# Mutating a minibinder against a DUF4258 domain protein

The target is a DUF4258 domain-containing protein from Rhizobiales bacterium UBA3134: MLTDPSPAAAPMSARQAEAFFRYLLASERLRLDFAGHARTRLGERALSANDVRTLLGEGRVMSSPRRVDGLGRSKYTLEGGIAGLDDAPPATARIVVLAAPRQPLVRVLTAMRVADRSSR

The starting design is a 91-residue minibinder: MSLDGLVDVLSRSRRPPEGQMFVINYLLRHIPITRRQRRILRRARRQLRRVMRRIAASGGGDESSPDVEQALRDIFMQVLDVLAELIDAEQ

The site centers on a helical stretch of the target bearing Arg15, Gln16, Ala19, Phe20, Arg22 and Tyr23. Nearby lie Glu58 and the loop residues Met12, Arg29, Pro101, Arg102 and Pro104. The binder meets this surface with its fourth helix and parts of its first two.

All structures and binding effects described here come from a prediction model, not from laboratory tests. Each round mutates the baseline, the best design so far, which changes only when a variant beats it.

## Round 1

D74W, F76L, D81A and A84Q all alter the fourth helix. Binder Asp74 forms a salt bridge with target Arg102, Phe76 packs against target Ala19, Phe20 and Tyr23, Asp81 hydrogen-bonds to target Gln16, and Ala84 grazes it.

These mutations are predicted to render the binder far less sticky. Trp74 finds no lasting partner, Leu76 misses Ala19, and Ala81 cannot make the hydrogen bond, although Gln84 reaches target Arg15. The accumulated losses probably outweigh that gain.

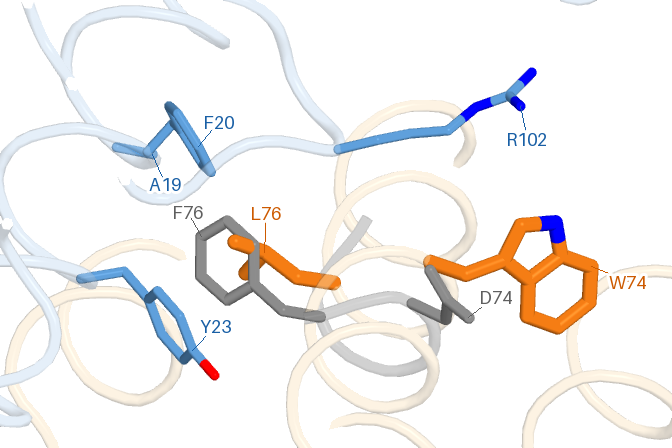
F76L and D74W near target Ala19, Phe20, Tyr23 and Arg102, with old side chains gray, new ones orange and target residues blue. Dashes in these pictures mark polar contacts in a single prediction; a bond that most other predictions lack is treated as absent in the text.

## Round 2

The mutations are R14L, Q20Y, R73I and D81T. Binder Arg14 and Gln20 brush target Ala26 and Tyr23, respectively. Binder Arg73 lies against target Phe20, Arg102 and Pro104 and hydrogen-bonds to the Arg102 backbone, while Asp81 bonds to target Gln16.

The variant's predicted affinity decreases sharply. The model cannot place it reliably, so no contacts are available to single out a cause.

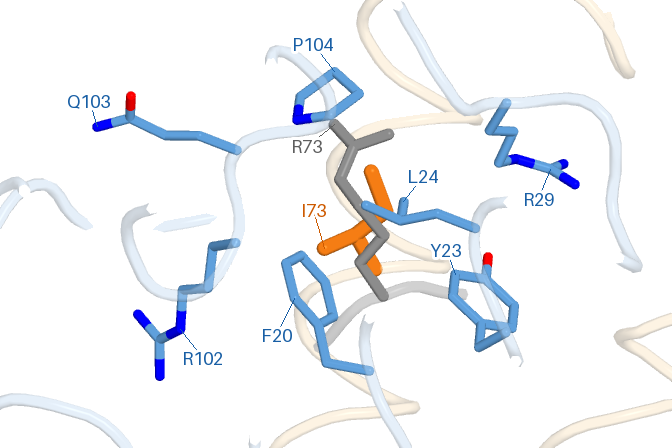
R73I near target Phe20, Arg102 and Pro104.

## Round 3

R12E, S13F, P16D and R73W come together. Binder Arg12 pairs with target Glu58 despite the like charge of target Arg22 nearby. Binder Ser13 grazes target Ala26, Pro16 rests on target Tyr23 and Ser27, and Arg73 contacts target Phe20, Arg102 and Pro104.

This binder is predicted to underperform the baseline by a wide margin, and its position is uncertain. Repulsion between Glu12 and Glu58 is one possible contributor.

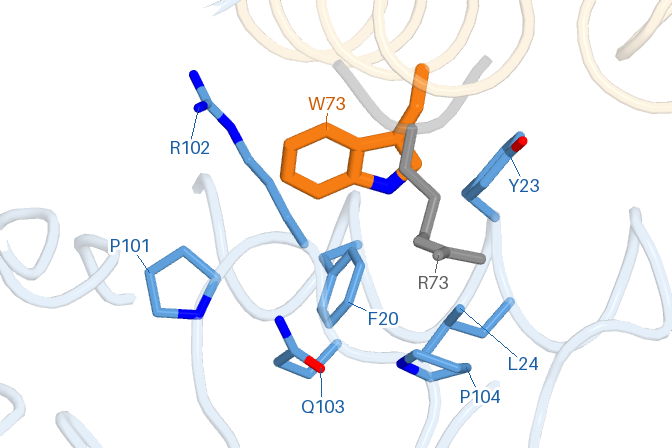
R73W near target Phe20, Tyr23 and Arg102.

## Round 4

S11D changes a first-helix residue that sits against target Ala19 and shares a backbone-to-backbone hydrogen bond with target Tyr23.

If this mutation were made, the model suggests, binding would be severely compromised. No dependable arrangement emerges. Backbones that hydrogen-bond lie close together, so there may be too little room for a larger, charged side chain that is costly to strip of water.

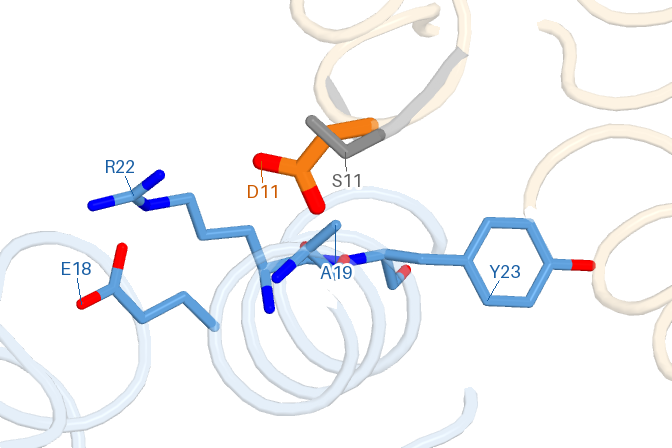
S11D laid onto the baseline's pose, near target Glu18, Ala19, Arg22 and Tyr23.

## Round 5

This round combines R12A, F76Y, M77Q and Q78R. Binder Arg12 pairs with target Glu58, and Phe76 covers target Ala19, Phe20 and Tyr23. Binder Met77 packs against target Met12, Phe20 and Arg102, while Gln78 just reaches Arg102.

From what the model says, these mutations likely diminish binding greatly, and the complex is poorly defined. Removing a salt bridge while adding polar groups to a hydrophobic patch could explain this.

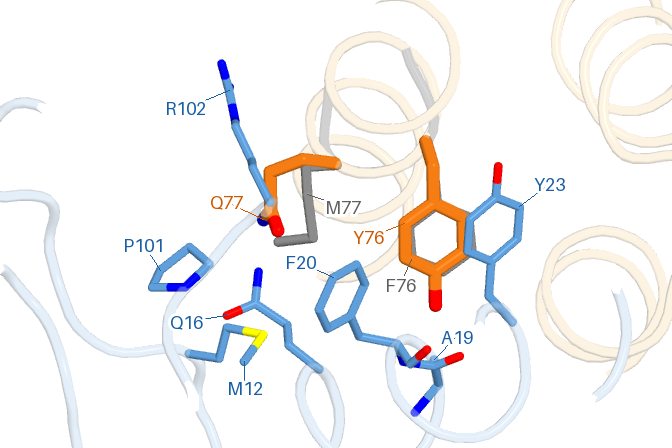
F76Y and M77Q laid onto the baseline's pose, near target Met12, Phe20 and Tyr23.

## Round 6

A84F replaces a small fourth-helix side chain that only skims target Gln16.

Given A84F, the model expects improved binding, and this variant becomes the baseline. Phe84 lies against target Arg15 and Gln16. Binder Asp88 gains a salt bridge with Arg15 and Met77 reaches Gln16, although Arg73 stops packing against target Arg102. The larger side chain probably extends the interface by covering the nonpolar stems of Arg15 and Gln16.

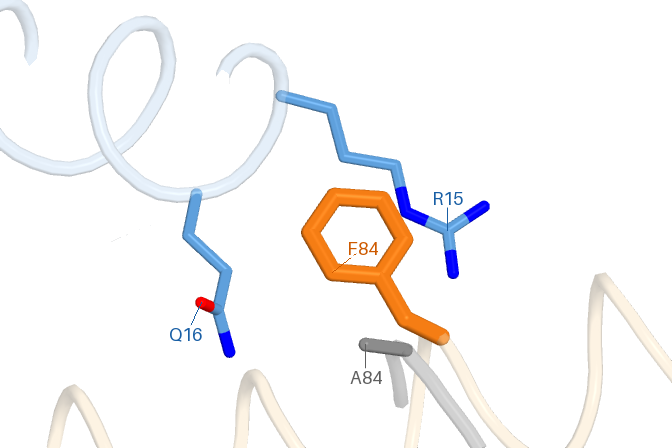
A84F beside target Arg15 and Gln16.

## Round 7

The mutations are S13V, P16T, R73V and M77T. Binder Ser13 brushes target Ala26 and Ser27, and Pro16 rests on target Tyr23 and Ser27. Binder Arg73 contacts target Phe20, Pro104 and the Arg102 backbone, while Met77 spans target Met12, Gln16, Phe20 and Arg102.

The set renders the modelled binder much less sticky. Val13 and Thr16 make no stable contact, Val73 touches Phe20 and Arg102, and Thr77 keeps only Arg102. Despite some new contacts elsewhere, the salt bridges to target Glu58 and Arg102 disappear. Short, branched side chains may fill this surface poorly.

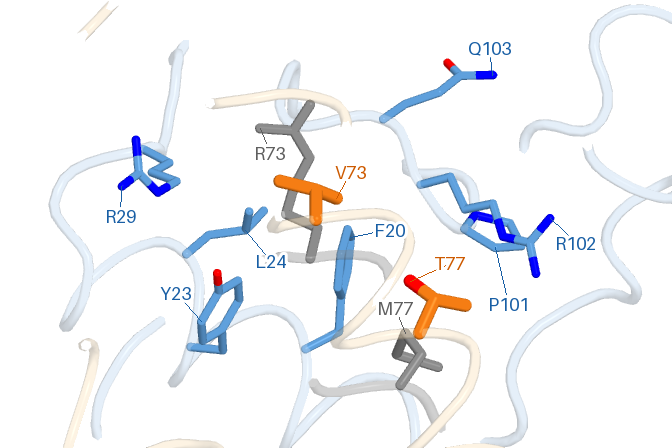
R73V and M77T near target Phe20 and Arg102.

## Round 8

Q70E, R73M, M77F and F84D are made together. Binder Gln70 and Arg73 both hydrogen-bond to the backbone of target Arg102. Binder Arg73 and Met77 adjoin target Phe20, and Phe84 covers target Arg15 and Gln16.

The variant's computed affinity is roughly maintained, so the baseline stays. Both hydrogen bonds go, but Met73 packs against Phe20 and Arg102, Phe77 adds target Pro101, and Asp84 forms a salt bridge with Arg15. Gains and losses appear to cancel.

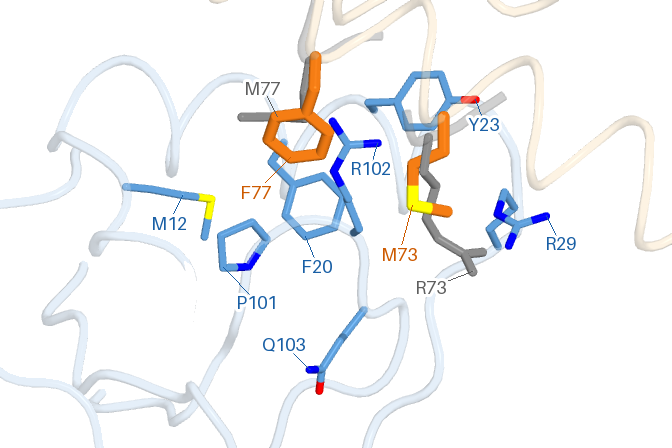
R73M and M77F near target Met12, Phe20, Pro101 and Arg102.

## Round 9

M77W enlarges the binder residue that lies among target Met12, Gln16, Phe20 and Arg102.

This binder underperforms the baseline in predicted binding. Trp77 touches the same four residues, while target Arg15 exchanges its salt bridge with binder Asp88 for one with Asp4. In this setting the ring adds bulk without new partners, but the contacts do not clearly explain the decline.

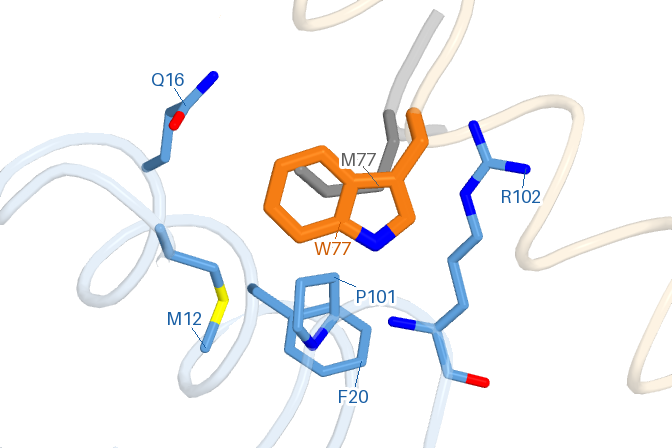
M77W among target Met12, Gln16, Phe20 and Arg102.

## Round 10

P66K alters a fourth-helix residue with no persistent target contact.

If it were made, predicted binding would be essentially untouched, and the mutation is not kept. Lys66 also stays clear of the target, which probably explains why the added charge matters little.

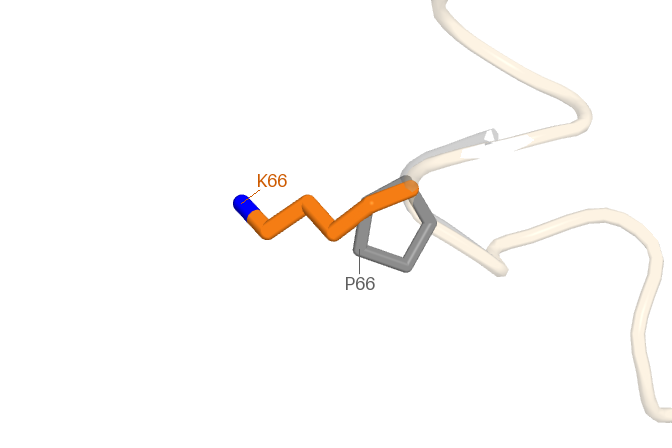
P66K, with no target residue close enough to draw.

## Round 11

This round brings E69I, M77Q, L80H and D81A. Binder Glu69 forms a salt bridge with target Arg29, and Met77 sits by target Met12, Gln16, Phe20 and Arg102. Binder Leu80 packs against target Gln16 and Ala19, and Asp81 hydrogen-bonds to Gln16.

According to the model, the combination likely weakens binding drastically, leaving no trustworthy placement. Two polar interactions are removed and two hydrophobic residues become polar, and any of these changes could contribute.

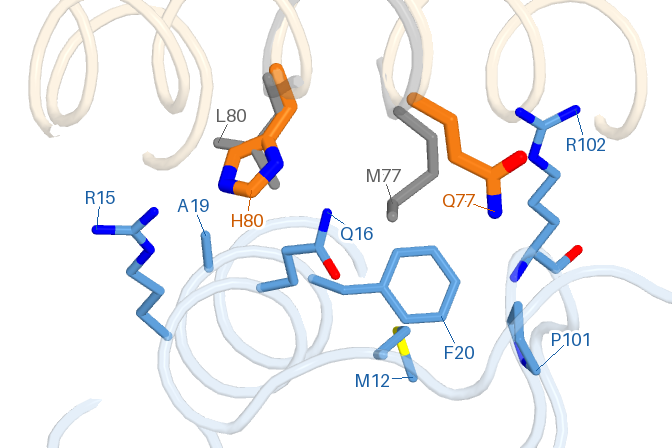
M77Q and L80H laid onto the baseline's pose, near target Gln16, Ala19 and Phe20.

## Round 12

The mutations are E69R, R73V, D74S and D88N. Binder Glu69, Asp74 and Asp88 pair with target Arg29, Arg102 and Arg15, respectively. Binder Arg73 contacts target Phe20, Pro104 and the Arg102 backbone.

Given these changes, the model expects greatly diminished binding. Arg69 puts positive charge beside Arg29, Val73 keeps only Arg102, Ser74 scarcely reaches it, and Asn88 loses contact. Removing three acids from an arginine-rich site is a plausible cause, even though binder Asp4 now pairs with Arg15.

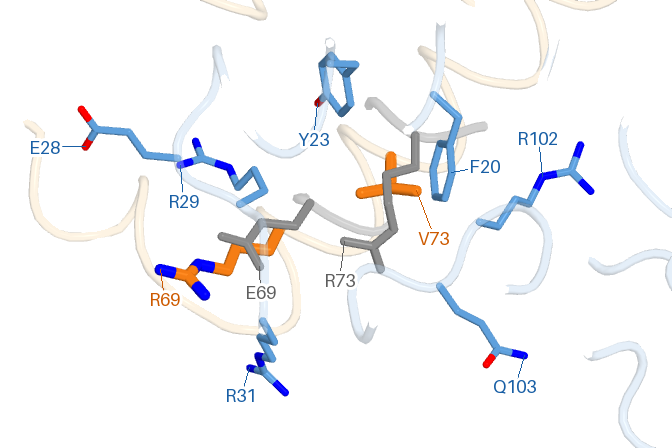
R73V and E69R near target Phe20, Arg29 and Arg102.

## Round 13

F84L replaces the binder ring that covers target Arg15 and Gln16.

The mutation renders the binder about as sticky as before in the prediction, and Phe84 is retained. Leu84 packs against the same two residues, suggesting that this position needs reach more than aromatic character.

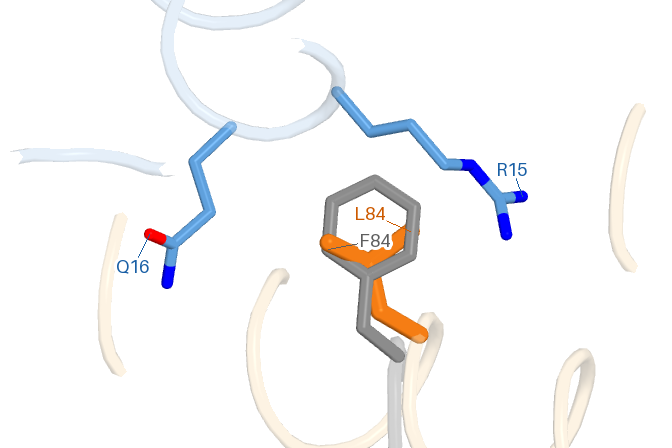
F84L beside target Arg15 and Gln16.

## Round 14

R14K changes a binder loop residue that, in the current baseline, forms a salt bridge with target Glu28.

The R14K variant's predicted affinity is maintained, and the baseline stands. Lys14 only brushes target Ala26, Ser27 and Glu28. The bridge may be worth little, as is common for exposed ion pairs, or the retained charge may suffice.

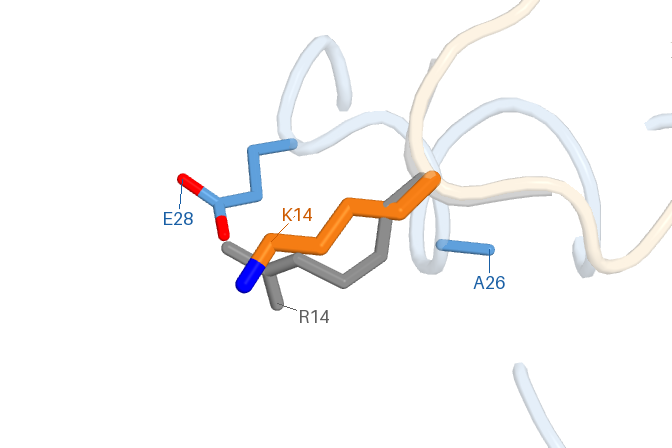
R14K near target Ala26 and Glu28.

## Round 15

P16Y replaces the second-helix proline that rests on target Tyr23 and Ser27.

The binder carrying it is predicted to fall far short of the baseline. Tyr16 makes no lasting contact, binder Met77 leaves target Gln16, and target Arg15 switches from binder Asp88 to Asp4. Proline's compact, rigid ring may provide a fit or backbone shape that other residues struggle to reproduce.

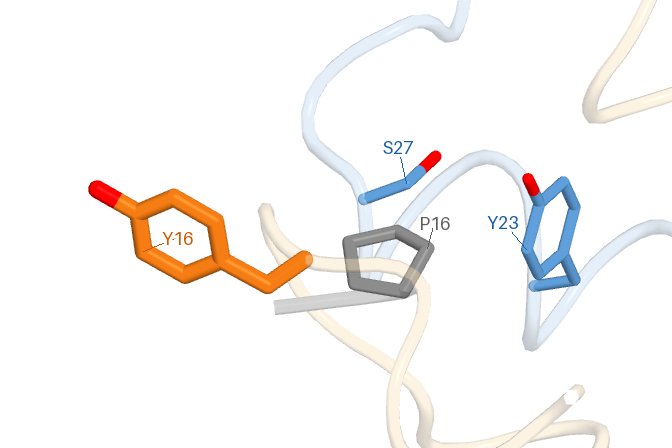
P16Y near target Tyr23 and Ser27.

## Round 16

R12F, S13A, R73L and D81N are combined. Binder Arg12 pairs with target Glu58, and Ser13 skims target Ala26 and Ser27. Binder Arg73 contacts target Phe20, Pro104 and the Arg102 backbone, while Asp81 bonds to target Gln16.

If these were made, modelled binding would probably be compromised. Phe12 leans on target Arg22, Ala13 changes little, Leu73 spreads onto target Tyr23 and Gln103, and Asn81 keeps the hydrogen bond. The added packing may not repay the lost salt bridges of binder Arg12 and Asp88.

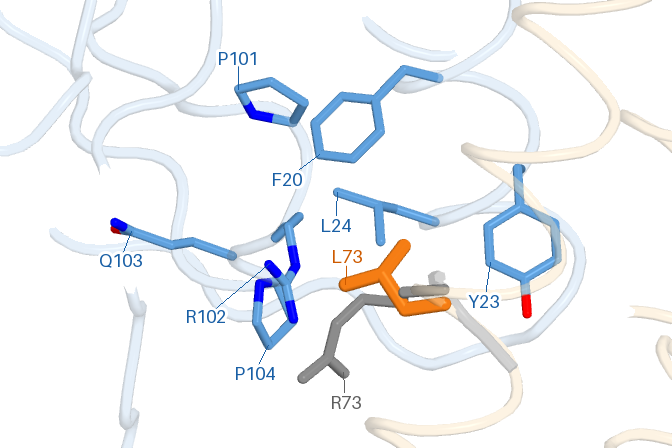
R73L near target Phe20, Tyr23, Gln103 and Pro104.

## Round 17

The mutations are D4E, R73M, M77W and D81N. Binder Asp4 has no regular partner, and Arg73 contacts target Phe20, Pro104 and the Arg102 backbone. Binder Met77 lies among target Met12, Gln16, Phe20 and Arg102, and Asp81 bonds to Gln16.

From what the model says, the set likely enhances binding, and all four mutations enter the baseline. Glu4 remains free, Met73 packs against Phe20 and Arg102, and Asn81 preserves the hydrogen bond. Trp77 trades Arg102 for target Pro101, packing against it and hydrogen-bonding to its backbone.

M77W alone lacks that bond and lowers predicted binding, so its value seems to depend on context. Neighboring Met73 may let the ring settle differently, but no variant isolates the cause.

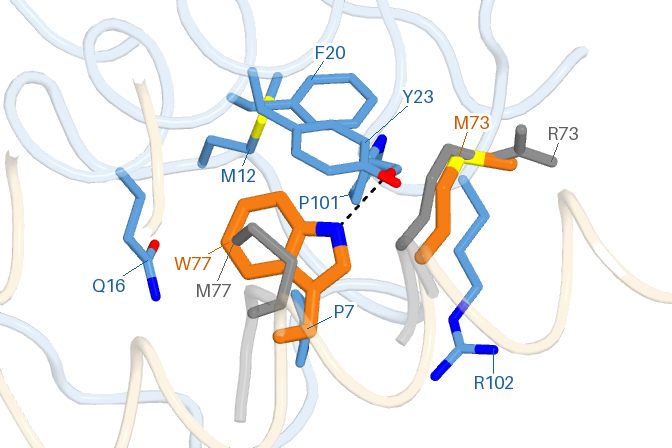
M77W and R73M near target Met12, Phe20, Pro101 and Arg102.

## Round 18

R12Y replaces the binder arginine that pairs with target Glu58 and sits near target Arg22.

Given R12Y, the model expects diminished binding. Tyr12 packs against Arg22 and hydrogen-bonds to both it and the backbone of target Gly57, while target Arg15 switches from binder Asp88 to Glu4. The new bonds apparently fail to make up for the Glu58 salt bridge.

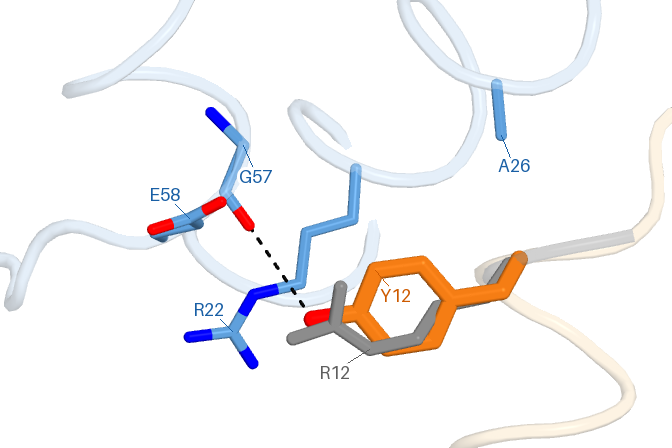
R12Y near target Arg22, Gly57 and Glu58.

## Round 19

D67E, M73I, W77M and F84D are made together. Binder Asp67 has no stable contact, and Met73 touches target Phe20 and Arg102. Binder Trp77 packs against target Met12, Gln16, Phe20 and Pro101, bonding to the Pro101 backbone, and Phe84 covers target Arg15 and Gln16.

These mutations are predicted to render the binder less sticky. Glu67 stays free, Ile73 adds target Leu24 and Pro104, and Asp84 pairs with Arg15. Met77 regains Arg102 but gives up Gln16 and Pro101, including the hydrogen bond, a loss that may outweigh the gains.

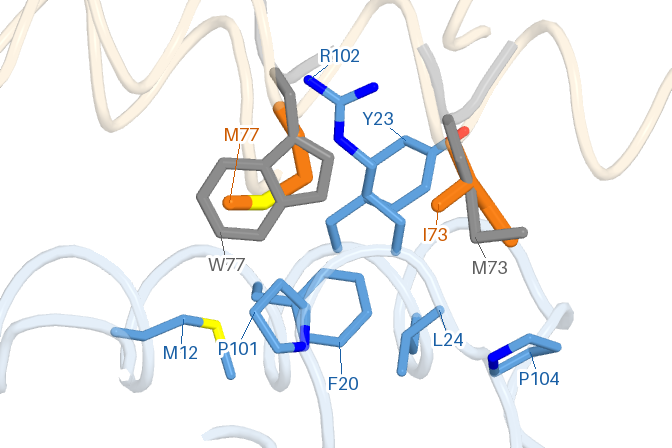
W77M and M73I near target Phe20, Leu24, Pro101 and Pro104.

## The resulting design

The best design comes from round 17 and carries D4E, R73M, M77W, D81N and A84F. It is predicted to bind far better than the start, with a confidently modelled interface.

Its sequence is: MSLEGLVDVLSRSRRPPEGQMFVINYLLRHIPITRRQRRILRRARRQLRRVMRRIAASGGGDESSPDVEQALMDIFWQVLNVLFELIDAEQ

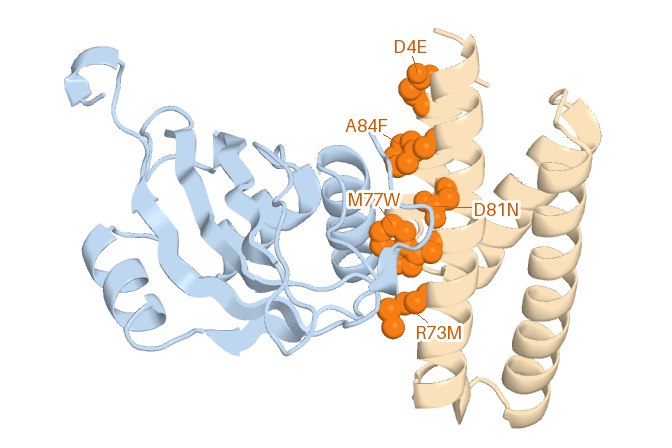
The final complex, with the target pale blue, the binder pale orange and side chains that differ from the start as orange spheres.

## What this target wants

The predictions favor a hydrophobic helix face over target Met12, Ala19, Phe20 and Tyr23, supplied by binder Met73, Phe76, Trp77 and Leu80. Tryptophan at 77 is favored only alongside its companion mutations, where it bonds to the target Pro101 backbone. Binder position 84 benefits from a side chain such as phenylalanine or leucine that covers target Arg15 and Gln16, and either aspartate or asparagine at 81 can hydrogen-bond to Gln16.

Around this core, the predictions favor complementary charges: binder Arg12 for target Glu58, and binder Asp74 and Asp88 for target Arg102 and Arg15. They also favor keeping the compact Ser11 and Pro16 near target Tyr23, whereas binder positions 14 and 66 tolerate lysine.

The clearest changes to avoid, because each lowers predicted binding on its own, are aspartate at binder position 11 and tyrosine at 12 or 16. Valine at 73, polar substitutions at 76, 77 or 80, and wholesale removal of the acids facing the target's arginines also look unfavorable, although that evidence comes only from combined mutations.